# Tuning a minibinder against a bacterial DUF559 domain-containing protein

The target, a DUF559 domain-containing protein from bacteria: MIHALLDATQVLGTVEIDGATHEVCAEAVANHDRHTNLLTISLRAFIRSEKQDHIGEMTTPSWIPQPQTVTEHVEAGEAHEMANEVFATWRRKVYGLIPH

The starting design, a 94-residue minibinder: PSEEERRRAREIAEEMRRLLEEYRELKRRGASEEELERVRRRLREVARRVPPGAGRPLRRVKLIVVTAIATNASEEELEEALREIEGLILEMDQ

Folding the sequences together gives this model.
Amino acid sequence: MIHALLDATQVLGTVEIDGATHEVCAEAVANHDRHTNLLTISLRAFIRSEKQDHIGEMTTPSWIPQPQTVTEHVEAGEAHEMANEVFATWRRKVYGLIPH
Amino acid sequence: PSEEERRRAREIAEEMRRLLEEYRELKRRGASEEELERVRRRLREVARRVPPGAGRPLRRVKLIVVTAIATNASEEELEEALREIEGLILEMDQ
């Protein structure tokens, strides 16, 4: 019934925070319900420590965009392309916000 | 595709263009989220009229519109989207 189309995270770049390097990541989770033809896409951005030696809660920088969740009516034959294009656009948006 | 199918495709694309232009104007004015959501709903409704197997220009217009809504496109991003849509509509006339 519900078909998972996308569950992906990509590292877009790095930033230094308090002398430590962090990865800037974009994520998309997309599902399609073949009965309703509803495509649901959840988009978010976050940072994470590049080193796995440190586990802890991180304060989200203000330039990280707010998560987005949208539902669109999309036929099954178009749903994968739609999800991929939305994620590609999201990645470009997040990448453009990374401080230099 | 027949002449009638081409005309129908152009009409659907023109309606999406007009609504997306309204959406951009609302963003420029700082309209409420409620007003923006009303236009988003109208855009979704029109995009659903794109038939299965539509030609590439109309499919591309739908993709641009849905992507702009889904990513909360800025006024500048909407201007670029509208320019691309105008080119695609001209392509439909050929």

The site combined a target helix, bearing E78, E81, M82, E85, V86, T89, W90 and K93, with strand residues including Q68, V70, E72 and H73. The binder laid its third helix across this surface, while its second helix reached target E72 and H73, and a loop and the fourth helix met target K93.

All structures and binding outcomes here were computed, with no measurements behind them. Each mutant carried one or more swaps in the binder and was compared with the baseline, the best design up to that point.

## R59K

Binder R59, in helix 3, only grazed target E78. For the R59K mutant, predicted affinity rose relative to the starting design. The lysine formed a salt bridge with that glutamate. Since the charge was unchanged, the shorter side chain probably just placed it better. R59K was carried forward.

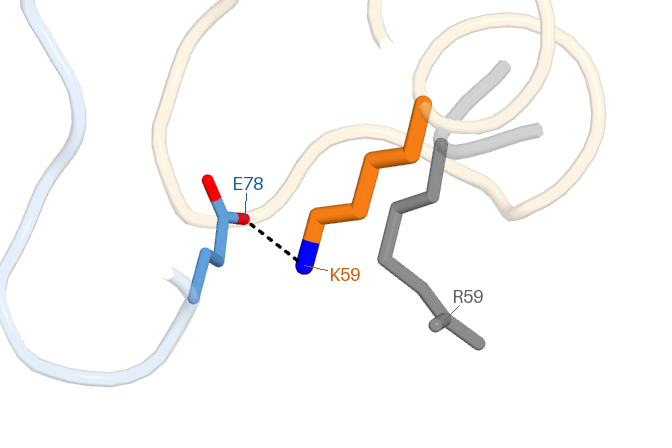
R59K beside target E78, with the old side chain gray, the new one orange and target residues blue. Dashes in these pictures mark polar contacts in a single prediction; a bond that most other predictions lack is treated as absent in the text.

## L63V

Binder L63, in helix 3, rested against target M82 and E85. The L63V mutant was predicted to bind about as well as the baseline. Valine kept both contacts and added target E81, suggesting that a smaller nonpolar group could do much the same job. The baseline kept leucine.

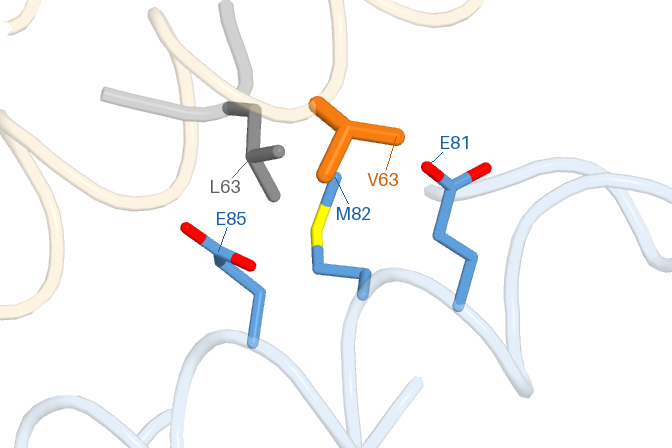
L63V with target E81, M82 and E85.

## T67D

Binder T67, also in helix 3, lay against target V86 and T89. T67D was flagged as probably far looser than the baseline and was dropped. No reliable bound arrangement emerged. A likely reason was the cost of stripping water from a charged carboxylate next to a nonpolar valine.

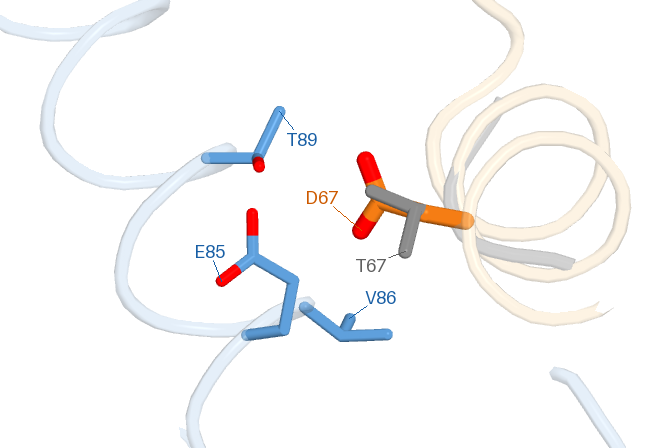
T67D laid onto the earlier design's pose, with target E85, V86 and T89.

## R48N, V66I and E77Q

In the binder, R48 (helix 2) touched target H73, V66 (helix 3) touched target E72 and M82, and E77 (helix 4) paired with target K93. When the three swaps were introduced, the modelled complex was weaker, and they were set aside.

I66 kept valine's partners, but N48 made no lasting contact and Q77 gave up the salt bridge. Binder K59 also lost its bridge to target E78. These losses plausibly outweighed gains elsewhere, though no single swap could be blamed.

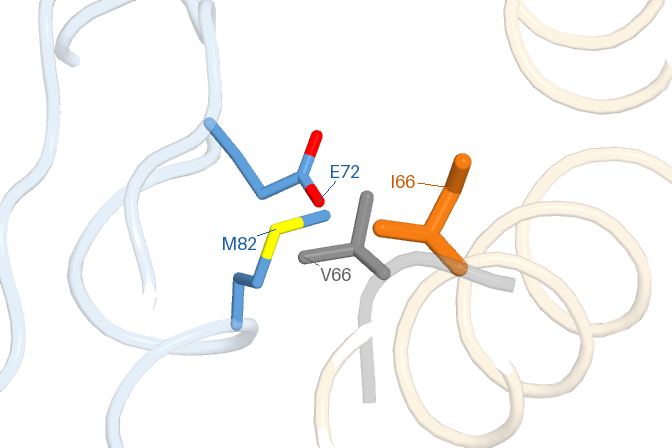
V66I with target E72 and M82.

## P52H

Binder P52 sat in the loop before helix 3, against target E75. P52H rendered the binder less sticky in the prediction and was not kept. Histidine still touched that glutamate, but binder R44 lost its salt bridge to target E72, which paired with binder K62 instead. Changing the loop may have disturbed the neighboring helices.

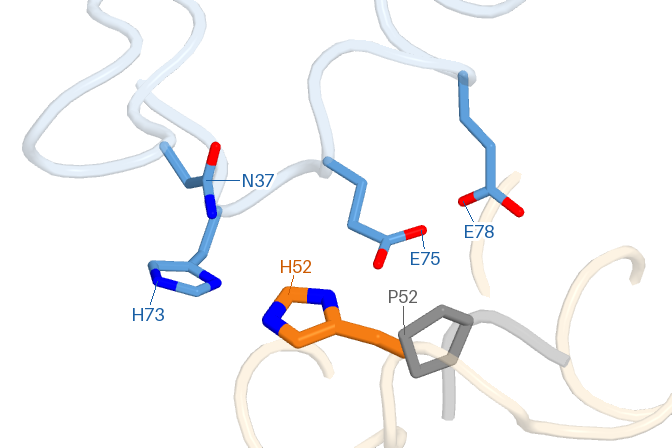
P52H with target N37, H73, E75 and E78.

## A70T and S74W

Binder A70, in helix 3, nestled against target V70 and V86, while binder S74, in the following loop, brushed target K93. With A70T and S74W introduced, predicted affinity fell sharply, and both were discarded. The binder could not be placed with confidence. Each swap added bulk, so crowding at either position was plausible.

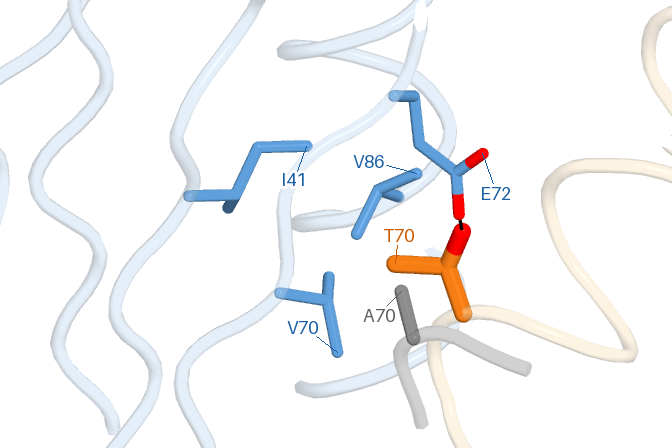
A70T with target I41, V70, E72 and V86.

## L63K

Binder L63 offered only a nonpolar surface to target M82 and E85. For the L63K mutant, computed affinity rose above the baseline. Lysine preserved both contacts and formed salt bridges with target E81 and E85, while binder R60 also paired with target E85. Lysine seemed to suit this mixed surface because its hydrocarbon stem could lie on the methionine while its charged tip reached the acids. L63K joined the baseline.

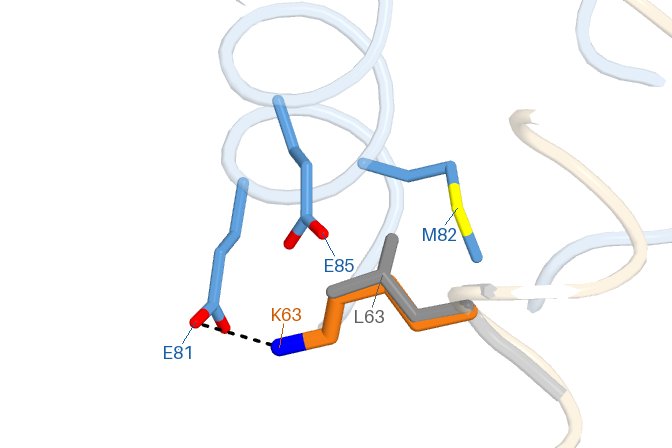
L63K with target E81, M82 and E85.

## V66M

Binder V66 sat against target E72 and M82, between strand and helix. The V66M mutant was expected to bind far less avidly than the baseline and was rejected. It yielded no trustworthy complex. The longer, more flexible methionine perhaps fitted poorly in a space that accepted a compact, branched side chain.

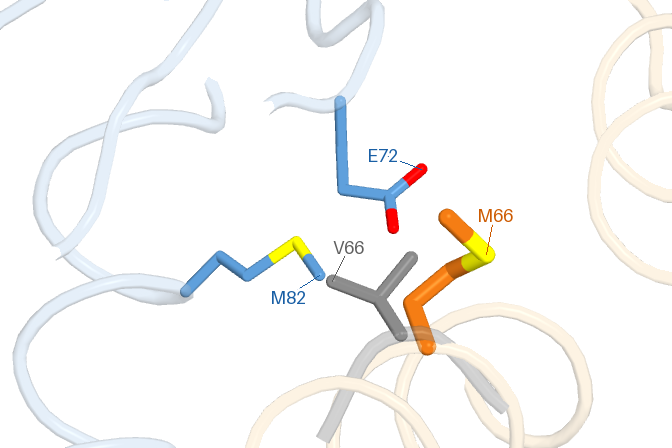
V66M with target E72 and M82.

## V66I

This swap added one carbon to binder V66, the neighbor of target E72 and M82. V66I was predicted to be indistinguishable from the baseline, so valine stayed. Isoleucine touched the same two residues, probably because it shares valine's branching near the backbone. This hinted that the earlier triple mutant had suffered from R48N or E77Q.

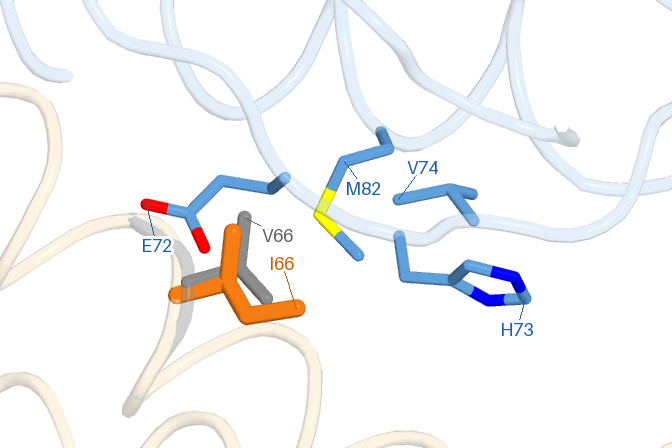
V66I with target E72, H73, V74 and M82.

## R48K

In this baseline, binder R48 both leaned on target H73 and hydrogen-bonded to it. When R48K was introduced, the modelled complex was about as tight as before. Lysine kept the packing without the hydrogen bond, which suggested that the bond contributed little. Arginine remained in place.

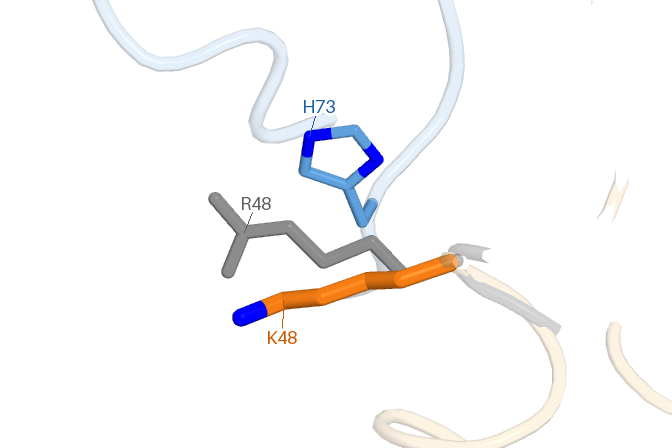
R48K with target H73.

## R48Q, R60N and V66M

Binder R48 engaged target H73, binder R60 in helix 3 paired with target E85, and binder V66 met target E72 and M82. Together, the swaps left the binder far less sticky by prediction, and none was kept. No dependable pose was found. V66M alone had already caused a large predicted loss, so the cost of removing the arginines could not be judged.

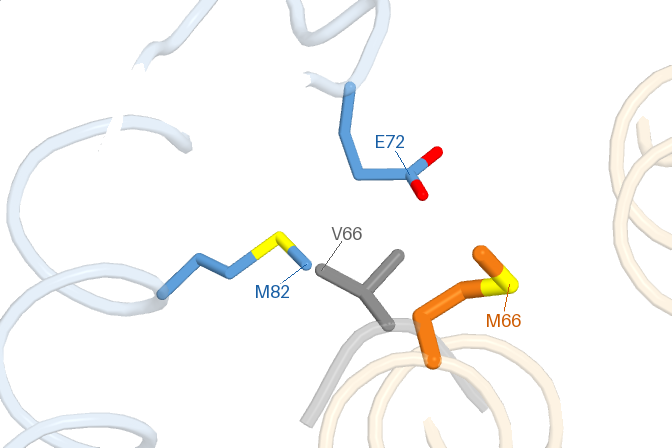
V66M with target E72 and M82.

## R60K and N72Y

Binder R60 formed a salt bridge with target E85. Binder N72, in the loop after helix 3, touched target Q68 and made a backbone hydrogen bond with target K93. With R60K and N72Y introduced, computed affinity fell steeply, and the baseline stood. The bound arrangement was too uncertain to interpret. Tyrosine may have crowded the loop, or lysine may have lacked arginine's reach.

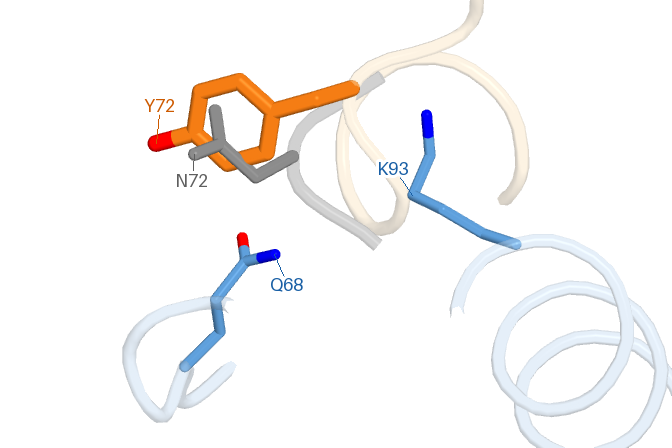
N72Y with target Q68 and K93.

## V46A, P52A and I69L

Binder V46, in helix 2, had no persistent contact with the target. The binder's loop residue P52 touched target E75, and its helix 3 residue I69 skimmed target V70 and E72. For this triple mutant, predicted affinity rose relative to the baseline.

The contacts were essentially unchanged and did not explain the gain. A subtle adjustment within the binder was possible, but no swap could be credited individually. All three were carried forward.

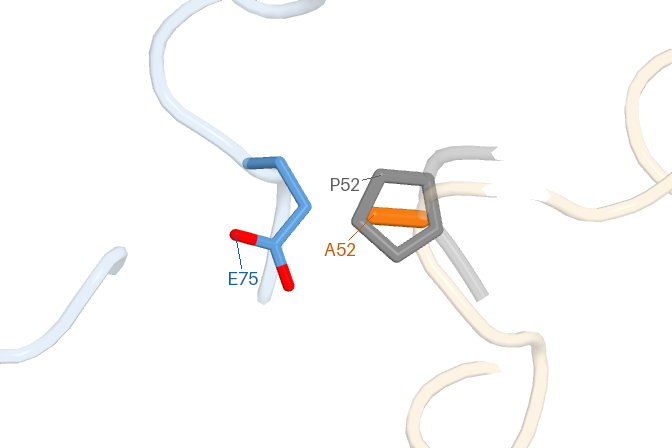
P52A with target E75.

## V66I and T67A

Binder V66 contacted target E72 and M82, and its neighbor T67 contacted target V86 and T89. The double mutant was predicted to bind more avidly and became the baseline.

Both positions kept their partners, while binder K62 gained a salt bridge to target E78 and contact with target M82. Removing threonine's hydroxyl and some bulk may have let the helix settle better. The earlier neutral result for V66I pointed toward T67A or the combination, but T67A was not tested alone.

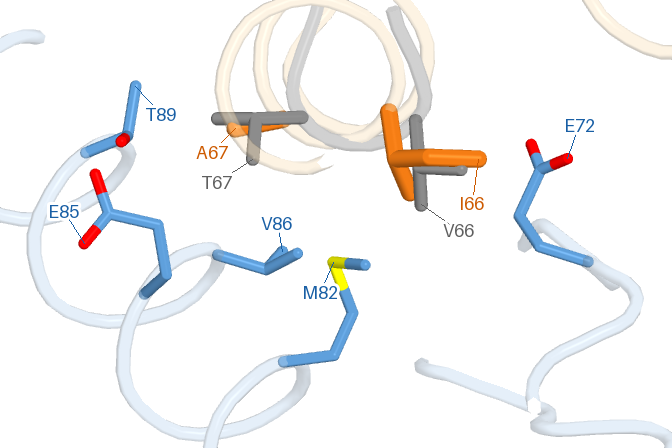
T67A and V66I with target E72, M82, E85, V86 and T89.

## A73Y

Binder A73, in the loop after helix 3, made only glancing contact with target K93. A73Y was flagged as probably much looser than the baseline and was dropped. Tyrosine reached target T89, and some other contacts appeared, but binder K62 lost its bridge to target E78 and binder A67 left target V86. The large ring may have levered helix 3 out of its seat.

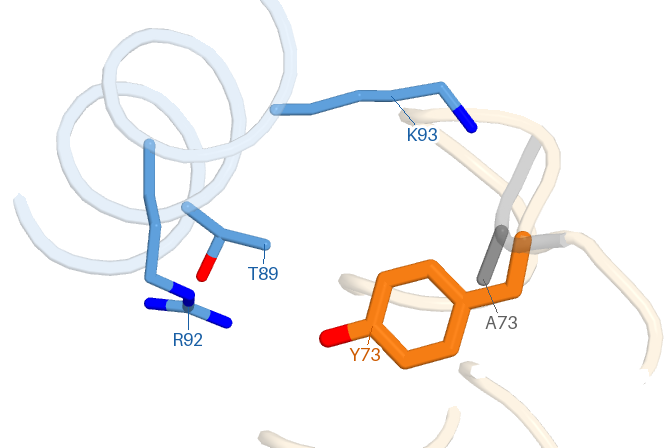
A73Y with target T89, R92 and K93.

## K63I and I66Q

Binder K63 lay on target E81 and M82, forming a salt bridge with the former, and binder I66 touched target E72 and M82. When both swaps were introduced, the predicted complex was far weaker, and neither was retained.

The binder shifted. Its I63 lay against target M82 and three glutamates with no charge to offer, its Q66 kept only target M82, and helix 2 lost contacts with target E72 and H73. Either the missing charge or the polar amide beside methionine could have been responsible.

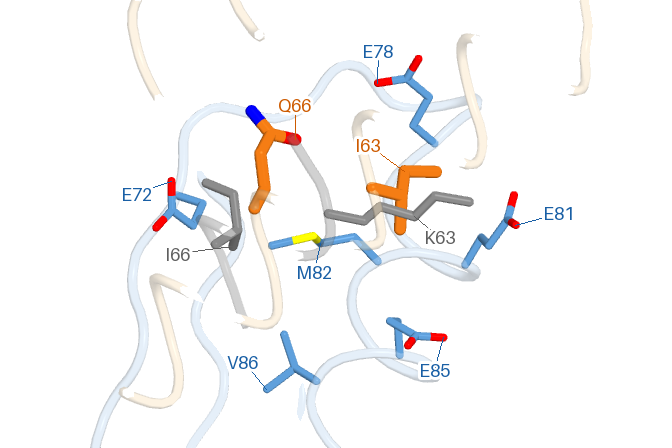
K63I and I66Q with target E72, E78, E81, M82, E85 and V86.

## I66F and A70K

Binder I66 rested on target E72 and M82, and binder A70, one turn along, on target V86. The two swaps made the binder much less sticky in the model and were rejected. No convincing pose emerged. An aromatic ring and a long charged side chain probably overfilled the middle of the interface, though their effects could not be separated.

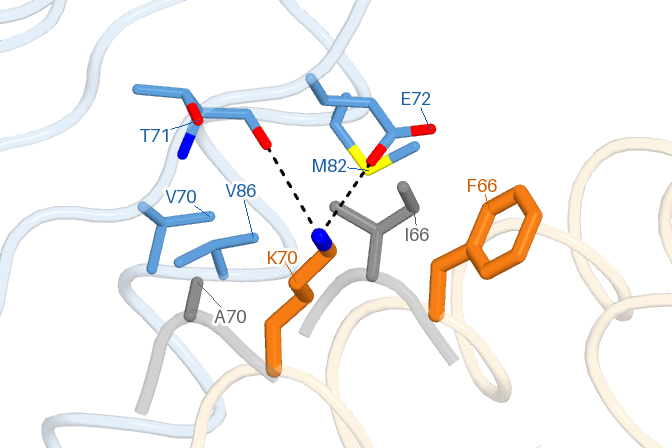
A70K and I66F with target V70, T71, E72, M82 and V86.

## K63I

This swap changed only binder K63, which paired with target E81 and touched target M82. With K63I introduced, predicted affinity fell sharply, so lysine stayed. Isoleucine contacted target E81, M82 and E85 but could form no salt bridge, and binder R44 and R48 lost their packing on the target strand. As with leucine and valine earlier, nonpolar contact alone seemed to offer less here than lysine did.

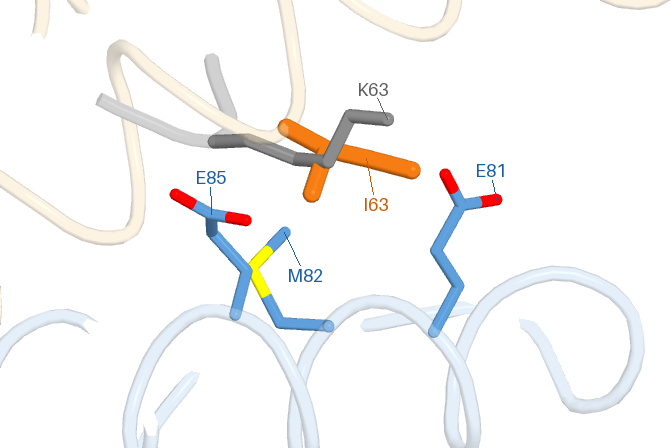
K63I with target E81, M82 and E85.

## The final design

The best design was the baseline established by V66I and T67A: PSEEERRRAREIAEEMRRLLEEYRELKRRGASEEELERVRRRLREAARRVPAGAGRPLKRVKKIVIAALATNASEEELEEALREIEGLILEMDQ

It carried V46A, P52A, R59K, L63K, V66I, T67A and I69L. It was predicted to bind far better than the starting design, with a confidently modelled interface.

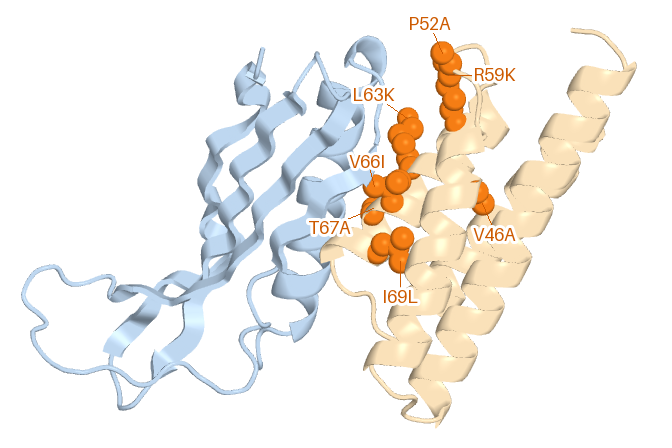
The final complex, with the target pale blue, the binder pale orange and side chains that differ from the start as orange spheres.

## What this target wants from a binder

The predictions favored positive charge along the acidic side of the target helix. Binder K59 and K62 paired with target E78, binder R60 with target E85, and binder K63 with target E81. Single swaps supported lysine at positions 59 and 63 most directly.

In the middle, around target M82, V86 and T89, they favored compact, uncharged binder side chains: isoleucine or valine at 66, and alanine at 67 and 70. Around these, the final design kept binder R44 on target E72, binder R48 on target H73 (where lysine also served), binder T71 on target T89 and W90, and binder N72 and E77 on target K93.

The predictions argued against aspartate at binder position 67, methionine at 66, isoleucine in place of lysine at 63, and the bulky loop swaps P52H and A73Y. Larger residues at 70, 72 and 74 also looked risky, although they appeared only alongside other swaps.